# Nanobody recognition of a strand surface on a YokE-like PH domain

An exposed β-sheet poses a mixed chemical problem for a binder. Aromatic and aliphatic side chains lie beside charged ones, and a partner that covers the nonpolar groups must also replace the hydrogen bonds that their polar neighbours made with water. The site examined here was such a surface, formed mainly by strands and adjoining loops of a YokE-like PH domain-containing protein from Cerasibacillus. The binder was a 122-residue nanobody (VHH). All structures and binding effects described here were computed, and only experiments could confirm them.

Target sequence: MKLLAVQPYIKVQRKITTIKQTKENDQREMRLYDDRVLTKYHEFLIEDVFDMSYRNIGEYGGLLYLHTVKGVYSYQVTSTPQDFIDTFKKTFKKKR

Starting nanobody sequence: QVQLQESGGGLVQAGGSLRLSCAASGNISNAIAMGWYRQAPGKERELVAGIIEEGSIYYADSVKGRFTISRDNAKNTVYLQMNSLKPEDTAVYYCAVFLARSSDGEITEGYWGQGTQVTVSS

Predicted structure:
């Protein structure tokens, strides 16, 4: 199991304190290995991830999509994850 | 809001062909992905064929060379042409469309049709 790339992503969470509701960003990492993709809550075998894409949603980043055989998973990223996506496509996509 | 309706399923003998259609009521031009899934009794639902934004197409290994996914943007419709059908293709086939939305690392909730039964007899 060889680590190929790391992509930070966030989860915006609502935190309720005694008199106030606030938002916090939970910092997380997506790790691309030669046989899998690991996130905080999921492990995807590489054969189950057939593509990745990105859509900008505003001034602070966008959404990284994992296209899997079970559906589409989305992750909020603060900068364009182009190096991560390029590494995945260069390593695992055999057909152009 | 999007509603999807599948059609074209039925009973067919092995070696035969069917064409599934998925008509959308709503704008799907912004979809990040759309495709056909199938679920046989006792099995998990699996992706059969998908179209991703920017035009990339996926086929499951079990259907490559036999199935063709396409879309007609003017008709707001996604198709699955199924040739050389086998009994193993027997399942309920679902159309799905995924629009851009945050899910914080969870499966994105998509719009799904009600399903159309495909039965392939030997």
């Amino acid at each position: 199991m060889k680590l190929l790339a790391v992509q930070p992503y966030i989860k915006v969470q609502r935190k309720i304190t005694t008199i106030k509701q606030t938002k916090e960003n939970d910092q997380r990492e997506m790790r691309l290995y030669d046989d899998r993709v690991l996130t905080k809550y999921h492990e995807f075998l590489i054969e189950d991830v057939f593509d990745m894409s990105y859509r900008n949603i505003g001034e602070y980043g966008g959404l990284l999509y994992l296209h899997t055989v079970k559906g589409v998973y989305s992750y909020q990223v603060t900068s364009t994850p182009q190096d991560f996506i390029d590494t995945f496509k260069k390593t695992f996509k055999k057909k152009r | 809001q999007v509603q999807l309706q599948e059609s074209g399923g039925g009973l067919v003998q092995a070696g035969g062909s069917l064409r599934l259609s998925c008509a959308a009521s709503g704008n799907i031009s912004n979809a990040i992905a759309m495709g056909w899934y199938r679920q046989a009794p006792g099995k998990e639902r699996e992706l059969v064929a998908g179209i991703i934004e920017e035009g990339s197409i996926y086929y499951a290994d079990s259907v490559k060379g036999r199935f063709t996914i396409s879309r007609d943007n003017a008709k707001n419709t996604v198709y699955l042409q199924m040739n050389s059908l086998k009994p193993e293709d027997t399942a309920v086939y679902y159309c799905a469309v995924f629009l851009a939305r945050s899910s914080d690392g969870e499966i994105t909730e998509g719009y799904w049709g009600q399903g159309t039964q495909v039965t392939v007899s030997s």

Residues were numbered sequentially along each chain, without an antibody numbering scheme. Each mutant was built on and compared with the baseline, meaning the best design up to that point.

In the starting model, the nanobody's CDR1 lay against target Arg55, Tyr65 and Val72. CDR2 covered target Phe50, Asp51 and His67 and formed a salt bridge with Arg55, while CDR3 ran along the target strand from Gly71 to Ser74.

## CDR3 and the target strand

The mutant F98M/R101P/S103T/E106R ranked worse than the starting design. Binder Phe98 had rested on target Gly71 and Val72, Arg101 and Ser103 had hydrogen-bonded to target Ser74, and Glu106 had only grazed that strand. The mutant could not be placed reliably on the target, and no single substitution could be held responsible.

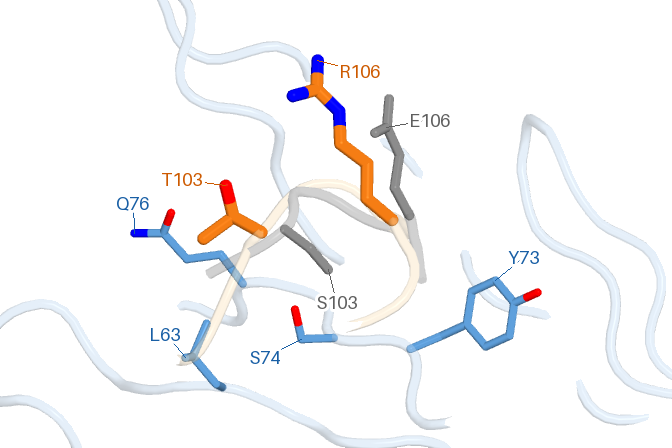
E106R and S103T are shown near target Leu63, Tyr73, Ser74 and Gln76, with old side chains in gray, new ones in orange and target residues in blue. In every panel, a dashed line is a polar contact in that particular model; the text follows the consensus of the predictions, so the two can differ.

## CDR2 and CDR1 on the sheet face

S56Y gave a poorer predicted binder. Binder Ser56 in CDR2 had made only marginal contact with target Asp51 and Lys93. The tyrosine mutant yielded no dependable model of the complex, so the ring may have been hard to accommodate among the neighbouring residues of this particular design.

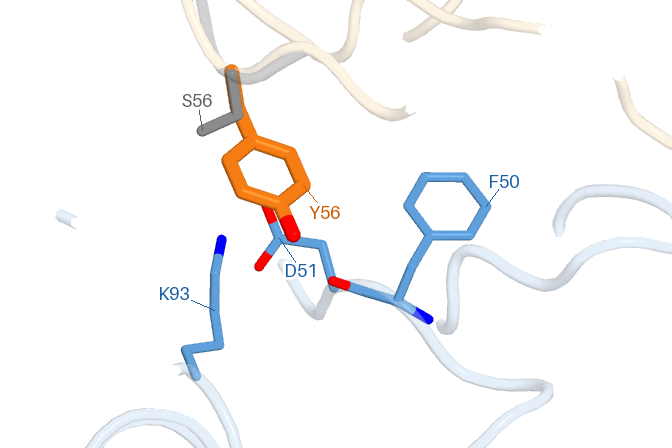
S56Y is overlaid on the earlier design's pose, beside target Phe50, Asp51 and Lys93.

With S56V, predicted binding was essentially unchanged. The valine stayed at the fringe of the interface, just reaching target Asp51 and Arg96, and binder Ile32 gained contact with target Arg55. A small nonpolar group was apparently tolerated here without contributing much, and the serine was kept.

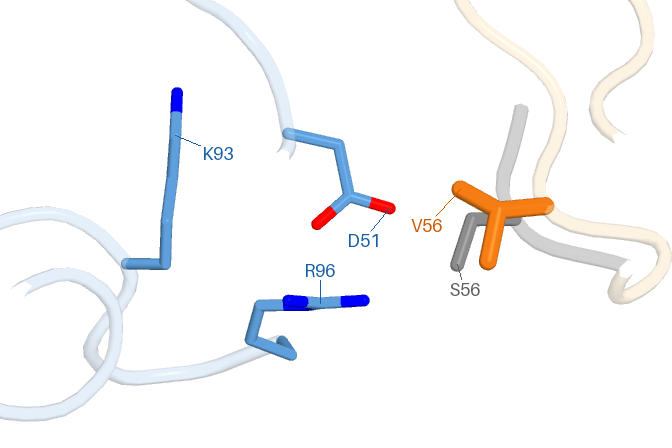
S56V is shown with target Asp51, Lys93 and Arg96.

A33V was inferior by the score. Binder Ala33 in CDR1 had sat just within reach of target His67 and Val72, and the mutant's binding mode was uncertain. The alanine's sparse contacts did not necessarily mean free space, since a β-branched side chain could have crowded either the target or the nanobody's own loops.

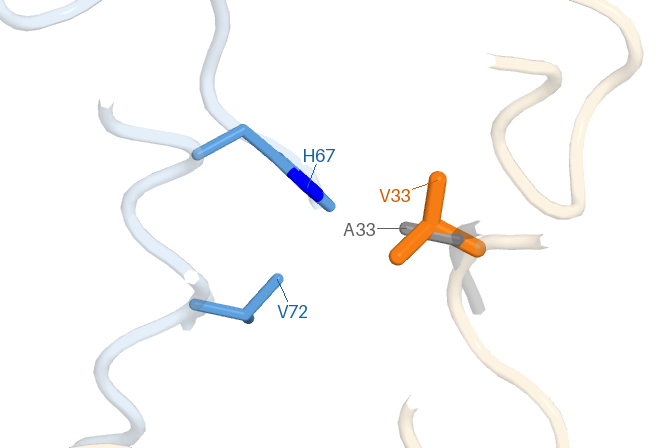
A33V is shown with target His67 and Val72.

The neighbouring substitution I32K was expected to reduce affinity. Binder Ile32 had lain against target Tyr65 and Val72, a good match for an aliphatic side chain. No reliable complex emerged with lysine, which would plausibly have brought a positive charge onto this nonpolar patch and close to target Arg55.

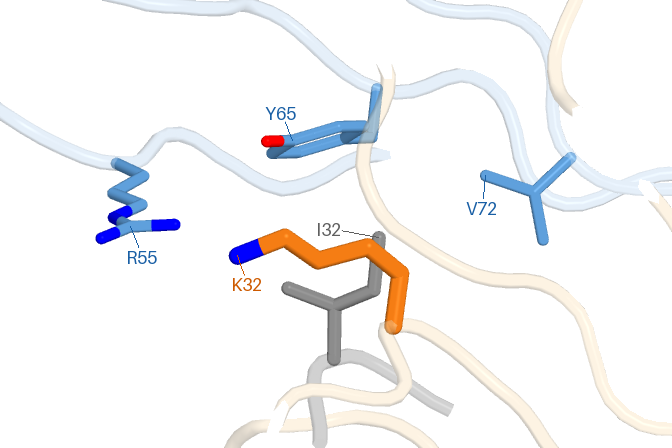
I32K is shown with target Arg55, Tyr65 and Val72.

I52S ranked better and became the baseline. Binder Ile52 in CDR2 had contacted target Phe50, Asp51 and His67. Serine gave up Phe50, kept the other two and added a hydrogen bond to Asp51, suggesting that a small hydroxyl suited the carboxylate better than a hydrocarbon did.

The surrounding contacts also shifted. The backbone of binder Ala31 hydrogen-bonded to target Arg55, Ile32 settled against the same arginine, and binder Glu53 met target Ser53, although framework Leu47 lost contact with target Phe50.

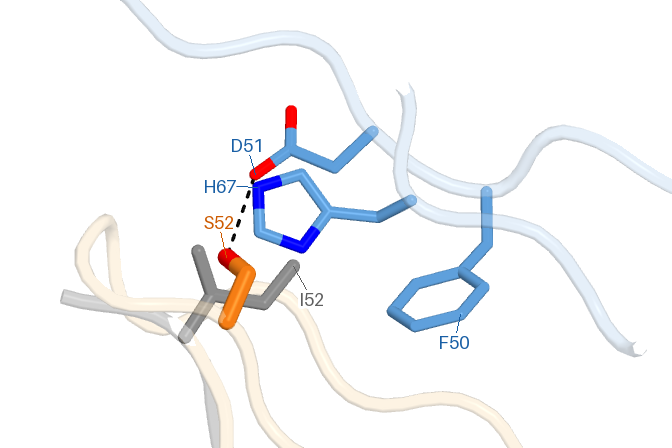
I52S is shown with target Phe50, Asp51 and His67.

## The CDR3 loop and the surroundings of target Arg55

On the I52S baseline, R101P left the ranking about level. Binder Arg101 now only brushed target Leu63 and Tyr65, and proline lay against Tyr65. Losing a lightly engaged arginine evidently cost little, but the new contact brought no clear benefit and was not carried forward.

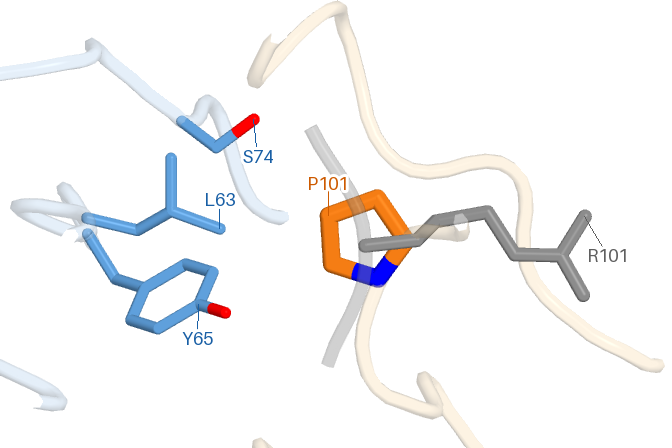
R101P is shown with target Leu63, Tyr65 and Ser74.

Predicted binding was much weaker for I32T/E53R/E54V/S102A, which could not be positioned with confidence. Binder Ile32 had covered target Arg55, Tyr65 and Val72, whereas Ser102 had been peripheral. Binder Glu53 had formed a salt bridge with target Arg55 and a hydrogen bond with target Ser53. Glu54 had paired with target Lys89, though it also lay near the like charge of Asp51.

The substitutions thus removed the acidic partners of both salt bridges and put an arginine opposite an arginine. That was a likely source of the penalty, but the individual effects could not be separated.

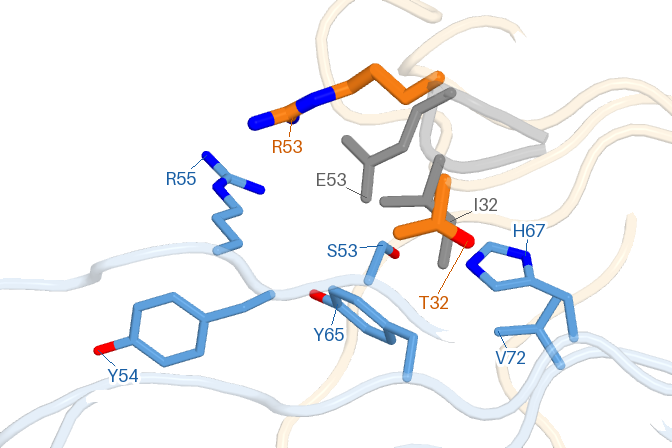
E53R and I32T are shown with target Ser53, Arg55, Tyr65, His67 and Val72.

T108Y was neither superior nor inferior by the score, and was not retained. Binder Thr108 had touched target Val72 and hydrogen-bonded to its backbone through both main chain and side chain. Tyrosine lost those bonds but lay across Val72 and Tyr73, so the added packing may have offset the polar loss.

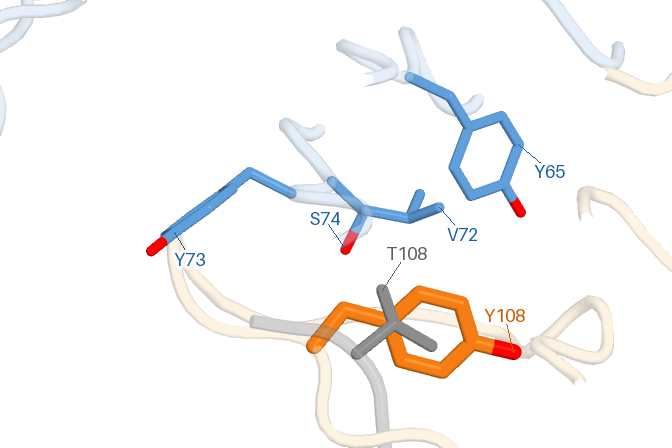
T108Y is shown with target Tyr65, Val72, Tyr73 and Ser74.

S103R likewise ranked alongside the baseline without replacing it. Binder Ser103 had hydrogen-bonded to target Ser74, whereas arginine leaned on target Leu63 instead. This part of CDR3 seemed able to exchange one modest interaction for another.

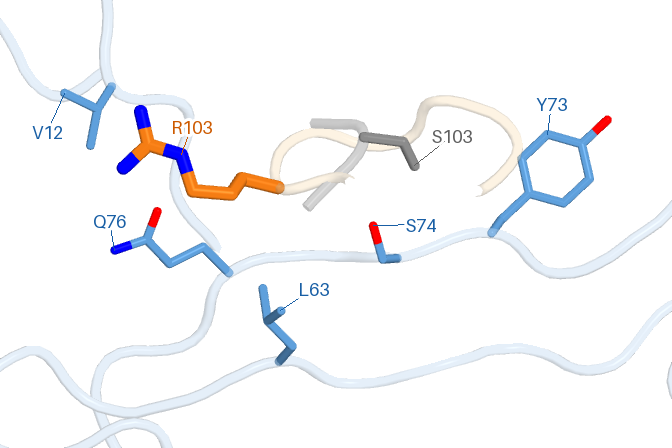
S103R is shown with target Leu63, Tyr73, Ser74 and Gln76.

## Side chains around target Phe50 and Val72

Y58E produced a far poorer predicted binder. The ring of binder Tyr58 in CDR2 had covered target Phe50 and Val69, and the mutant lacked a credible bound arrangement. Glutamate offered much less nonpolar surface and is costly to remove from water, which probably made it a poor partner for this hydrophobic patch.

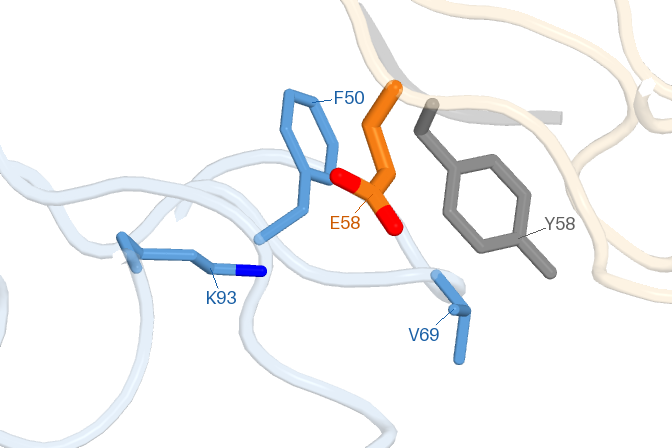
Y58E is shown with target Phe50, Val69 and Lys93.

A33L ranked far worse than the baseline. Binder Ala33 had again been in only light contact with target His67 and Val72, and the leucine mutant gave no trustworthy complex. Together with the valine result, this suggested that the position had little room for anything larger than a methyl group.

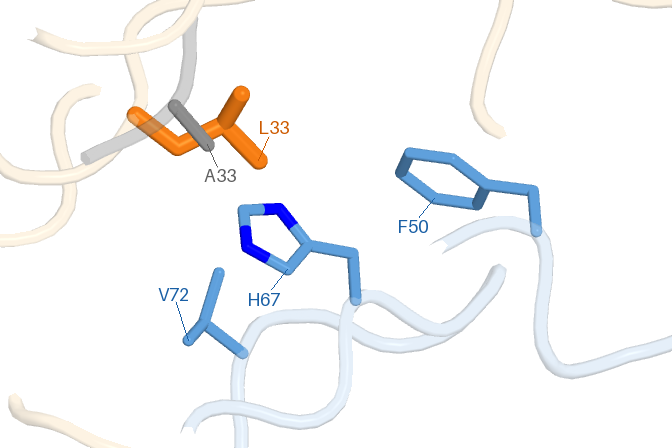
A33L is shown with target Phe50, His67 and Val72.

The combination N30D/G50F/S56G/E106P was expected to reduce affinity sharply. In the baseline, the backbone of binder Asn30 had hydrogen-bonded to target Arg55, and Ser56 had by now formed a hydrogen bond to target Asp51. Binder Gly50 had scarcely reached target Phe50, and Glu106 had skirted target His42 and the Val72 to Ser74 strand.

The mutant's placement was unresolved. Added bulk at binder position 50, loss of the serine hydroxyl or a proline constraint on CDR3 could each have contributed.

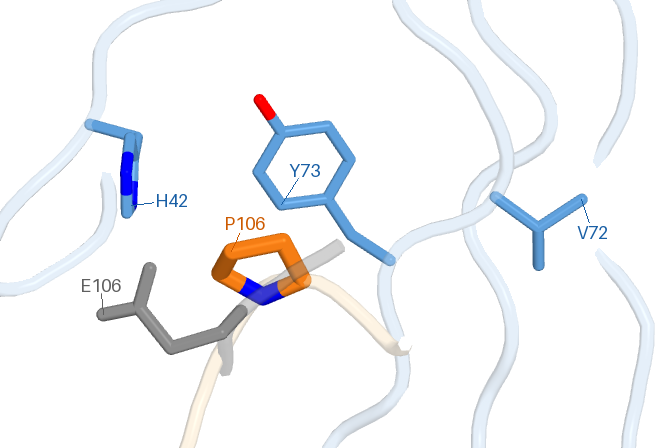
E106P is shown with target His42, Val72 and Tyr73.

## The partners of target Arg55

I32T on its own was inferior by the score. Threonine preserved the contacts of binder Ile32 with target Tyr65 and Val72 but no longer reached Arg55. As with lysine, the result pointed to a preference for a sizeable hydrophobic side chain, able to cover both the patch and the arginine beside it.

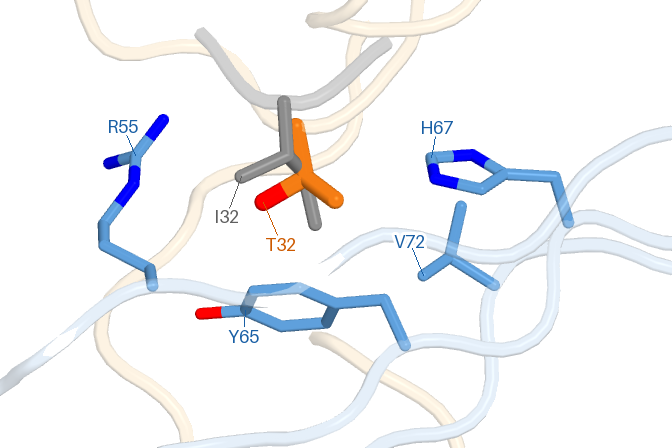
I32T is shown with target Arg55, Tyr65, His67 and Val72.

For E53A, predicted binding was far weaker. Alanine could form neither the salt bridge from binder Glu53 to target Arg55 nor its hydrogen bond to target Ser53, and made only slight contact with the arginine. Binder Ser52 also stopped packing against target Asp51 and His67, and Glu54 against target Ser53. The glutamate therefore appeared to hold the neighbouring stretch of CDR2 against the sheet as well as pairing with a charge.

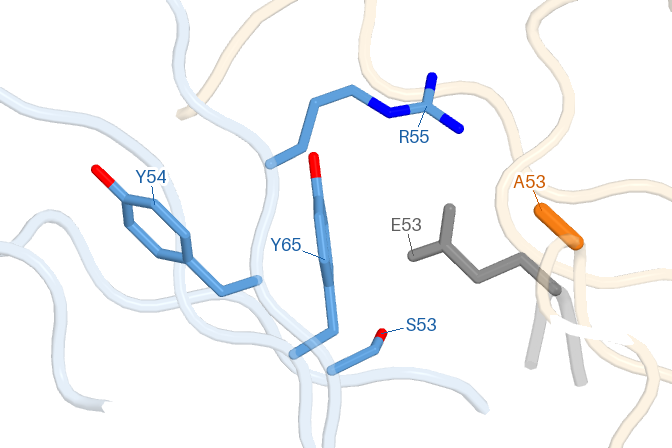
E53A is shown with target Ser53, Tyr54, Arg55 and Tyr65.

## The base of CDR3 and the rim of the site

F98W was superior by the score and joined I52S in the baseline. Binder Phe98 had been touching only target Val72, whereas tryptophan spanned Gly71 and Val72. Glycine leaves the backbone exposed, which may have provided a flat surface for the broader indole ring. Framework Tyr37 gained a hydrogen bond to the backbone of target Gly71, while binder Thr108 lost one to the backbone of Val72.

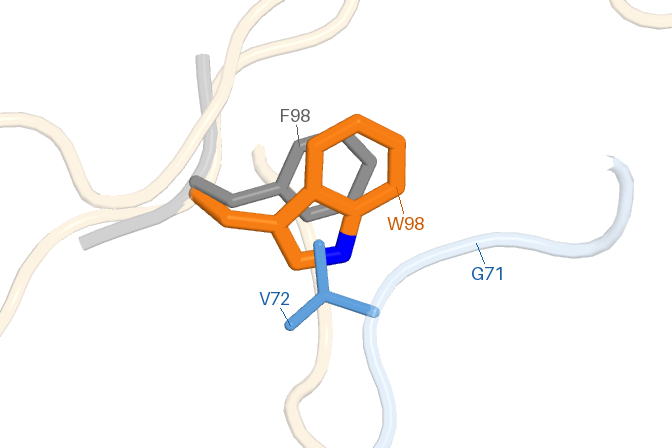
F98W is shown with target Gly71 and Val72.

S56Y/A100E/D104S/I107D was expected to enhance affinity, and all four substitutions were carried forward. Binder Tyr56 gave up the serine's hydrogen bond to target Asp51 but lay against Phe50, Asp51 and Arg96. Glu100 kept the alanine's contact with target Arg55 and added a salt bridge. Binder Asp104 had hardly reached target Lys11, whereas Ser104 hydrogen-bonded to the backbone of Ser74 and contacted Tyr75 and Gln76. At binder position 107, isoleucine packing on target Tyr73 gave way to a main-chain hydrogen bond between aspartate and target Ser74.

Elsewhere, binder Leu47 regained target Phe50, and Arg101 hydrogen-bonded to target Tyr65 and Ser74. Thr108 lost its main-chain bond to target Val72 and a bond to Ser74. The gain could not be assigned to any one substitution. S56Y alone had ranked worse in the starting design, so either its effect depended on context or the other changes outweighed it.

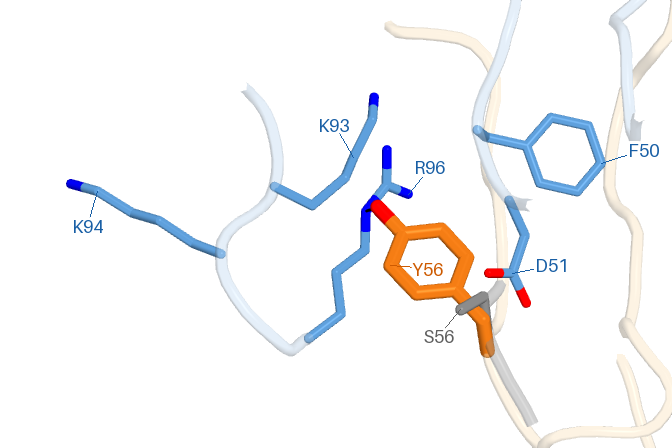
S56Y is shown with target Phe50, Asp51, Lys93, Lys94 and Arg96.

## The CDR2 contact with target Asp51

S52N was a much poorer predicted binder than this baseline. Like binder Ser52, asparagine hydrogen-bonded to target Asp51 and contacted His67, but it no longer packed against Asp51. Binder Asn30 and Ile32 lost their contacts with target Arg55, and Tyr37 lost a hydrogen bond to the backbone of target Val69. New contacts from binder Glu100, Glu106 and Asp107 to target Leu63, Thr39 and Ser74, respectively, did not compensate. Since serine also outranked isoleucine, small size seemed to matter here in addition to hydrogen bonding.

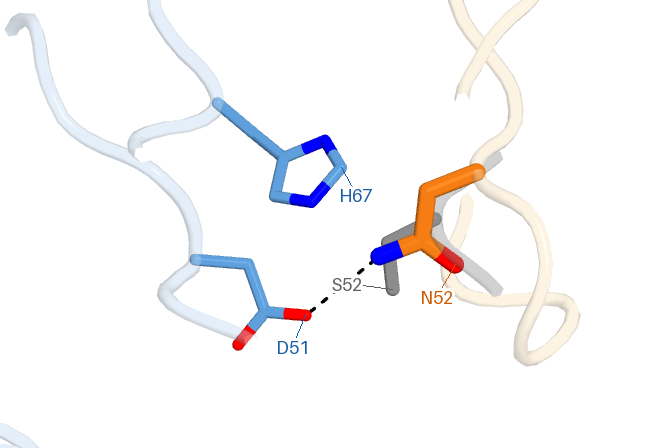
S52N is shown with target Asp51 and His67.

## The resulting interface

The best design overall carried I52S/S56Y/F98W/A100E/D104S/I107D. It ranked far better than the starting nanobody, and its interface was modelled with confidence.

Final nanobody sequence: QVQLQESGGGLVQAGGSLRLSCAASGNISNAIAMGWYRQAPGKERELVAGISEEGYIYYADSVKGRFTISRDNAKNTVYLQMNSLKPEDTAVYYCAVWLERSSSGEDTEGYWGQGTQVTVSS

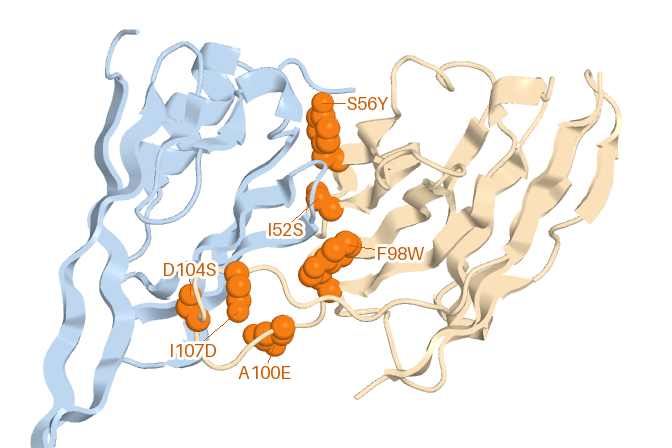
The whole final complex is shown with the target in pale blue, the binder in pale orange and the side chains that differ from the start as orange spheres.

The predictions favored a binder that matched each part of this sheet in both chemistry and size. Target Arg55 called for acidic partners, most clearly binder Glu53, with Glu100 adding a salt bridge whose separate value was untested. Target Asp51 and His67 were best met by a small hydroxyl residue, serine, at binder position 52.

The nonpolar patches favored isoleucine at binder position 32 against target Tyr65 and the side of Arg55, tyrosine at 58 over target Phe50 and Val69, and tryptophan at 98 over target Gly71 and Val72. CDR3 hydrogen-bonded along the target strand around Ser74, and binder positions 101, 103 and 108 each tolerated a very different side chain. Tyrosine at binder position 56 was supported only in combination.

The predictions argued against enlarging binder Ala33 or Ser52, removing the acid at position 53, making position 32 polar or charged, and replacing the ring at position 58 with a carboxylate.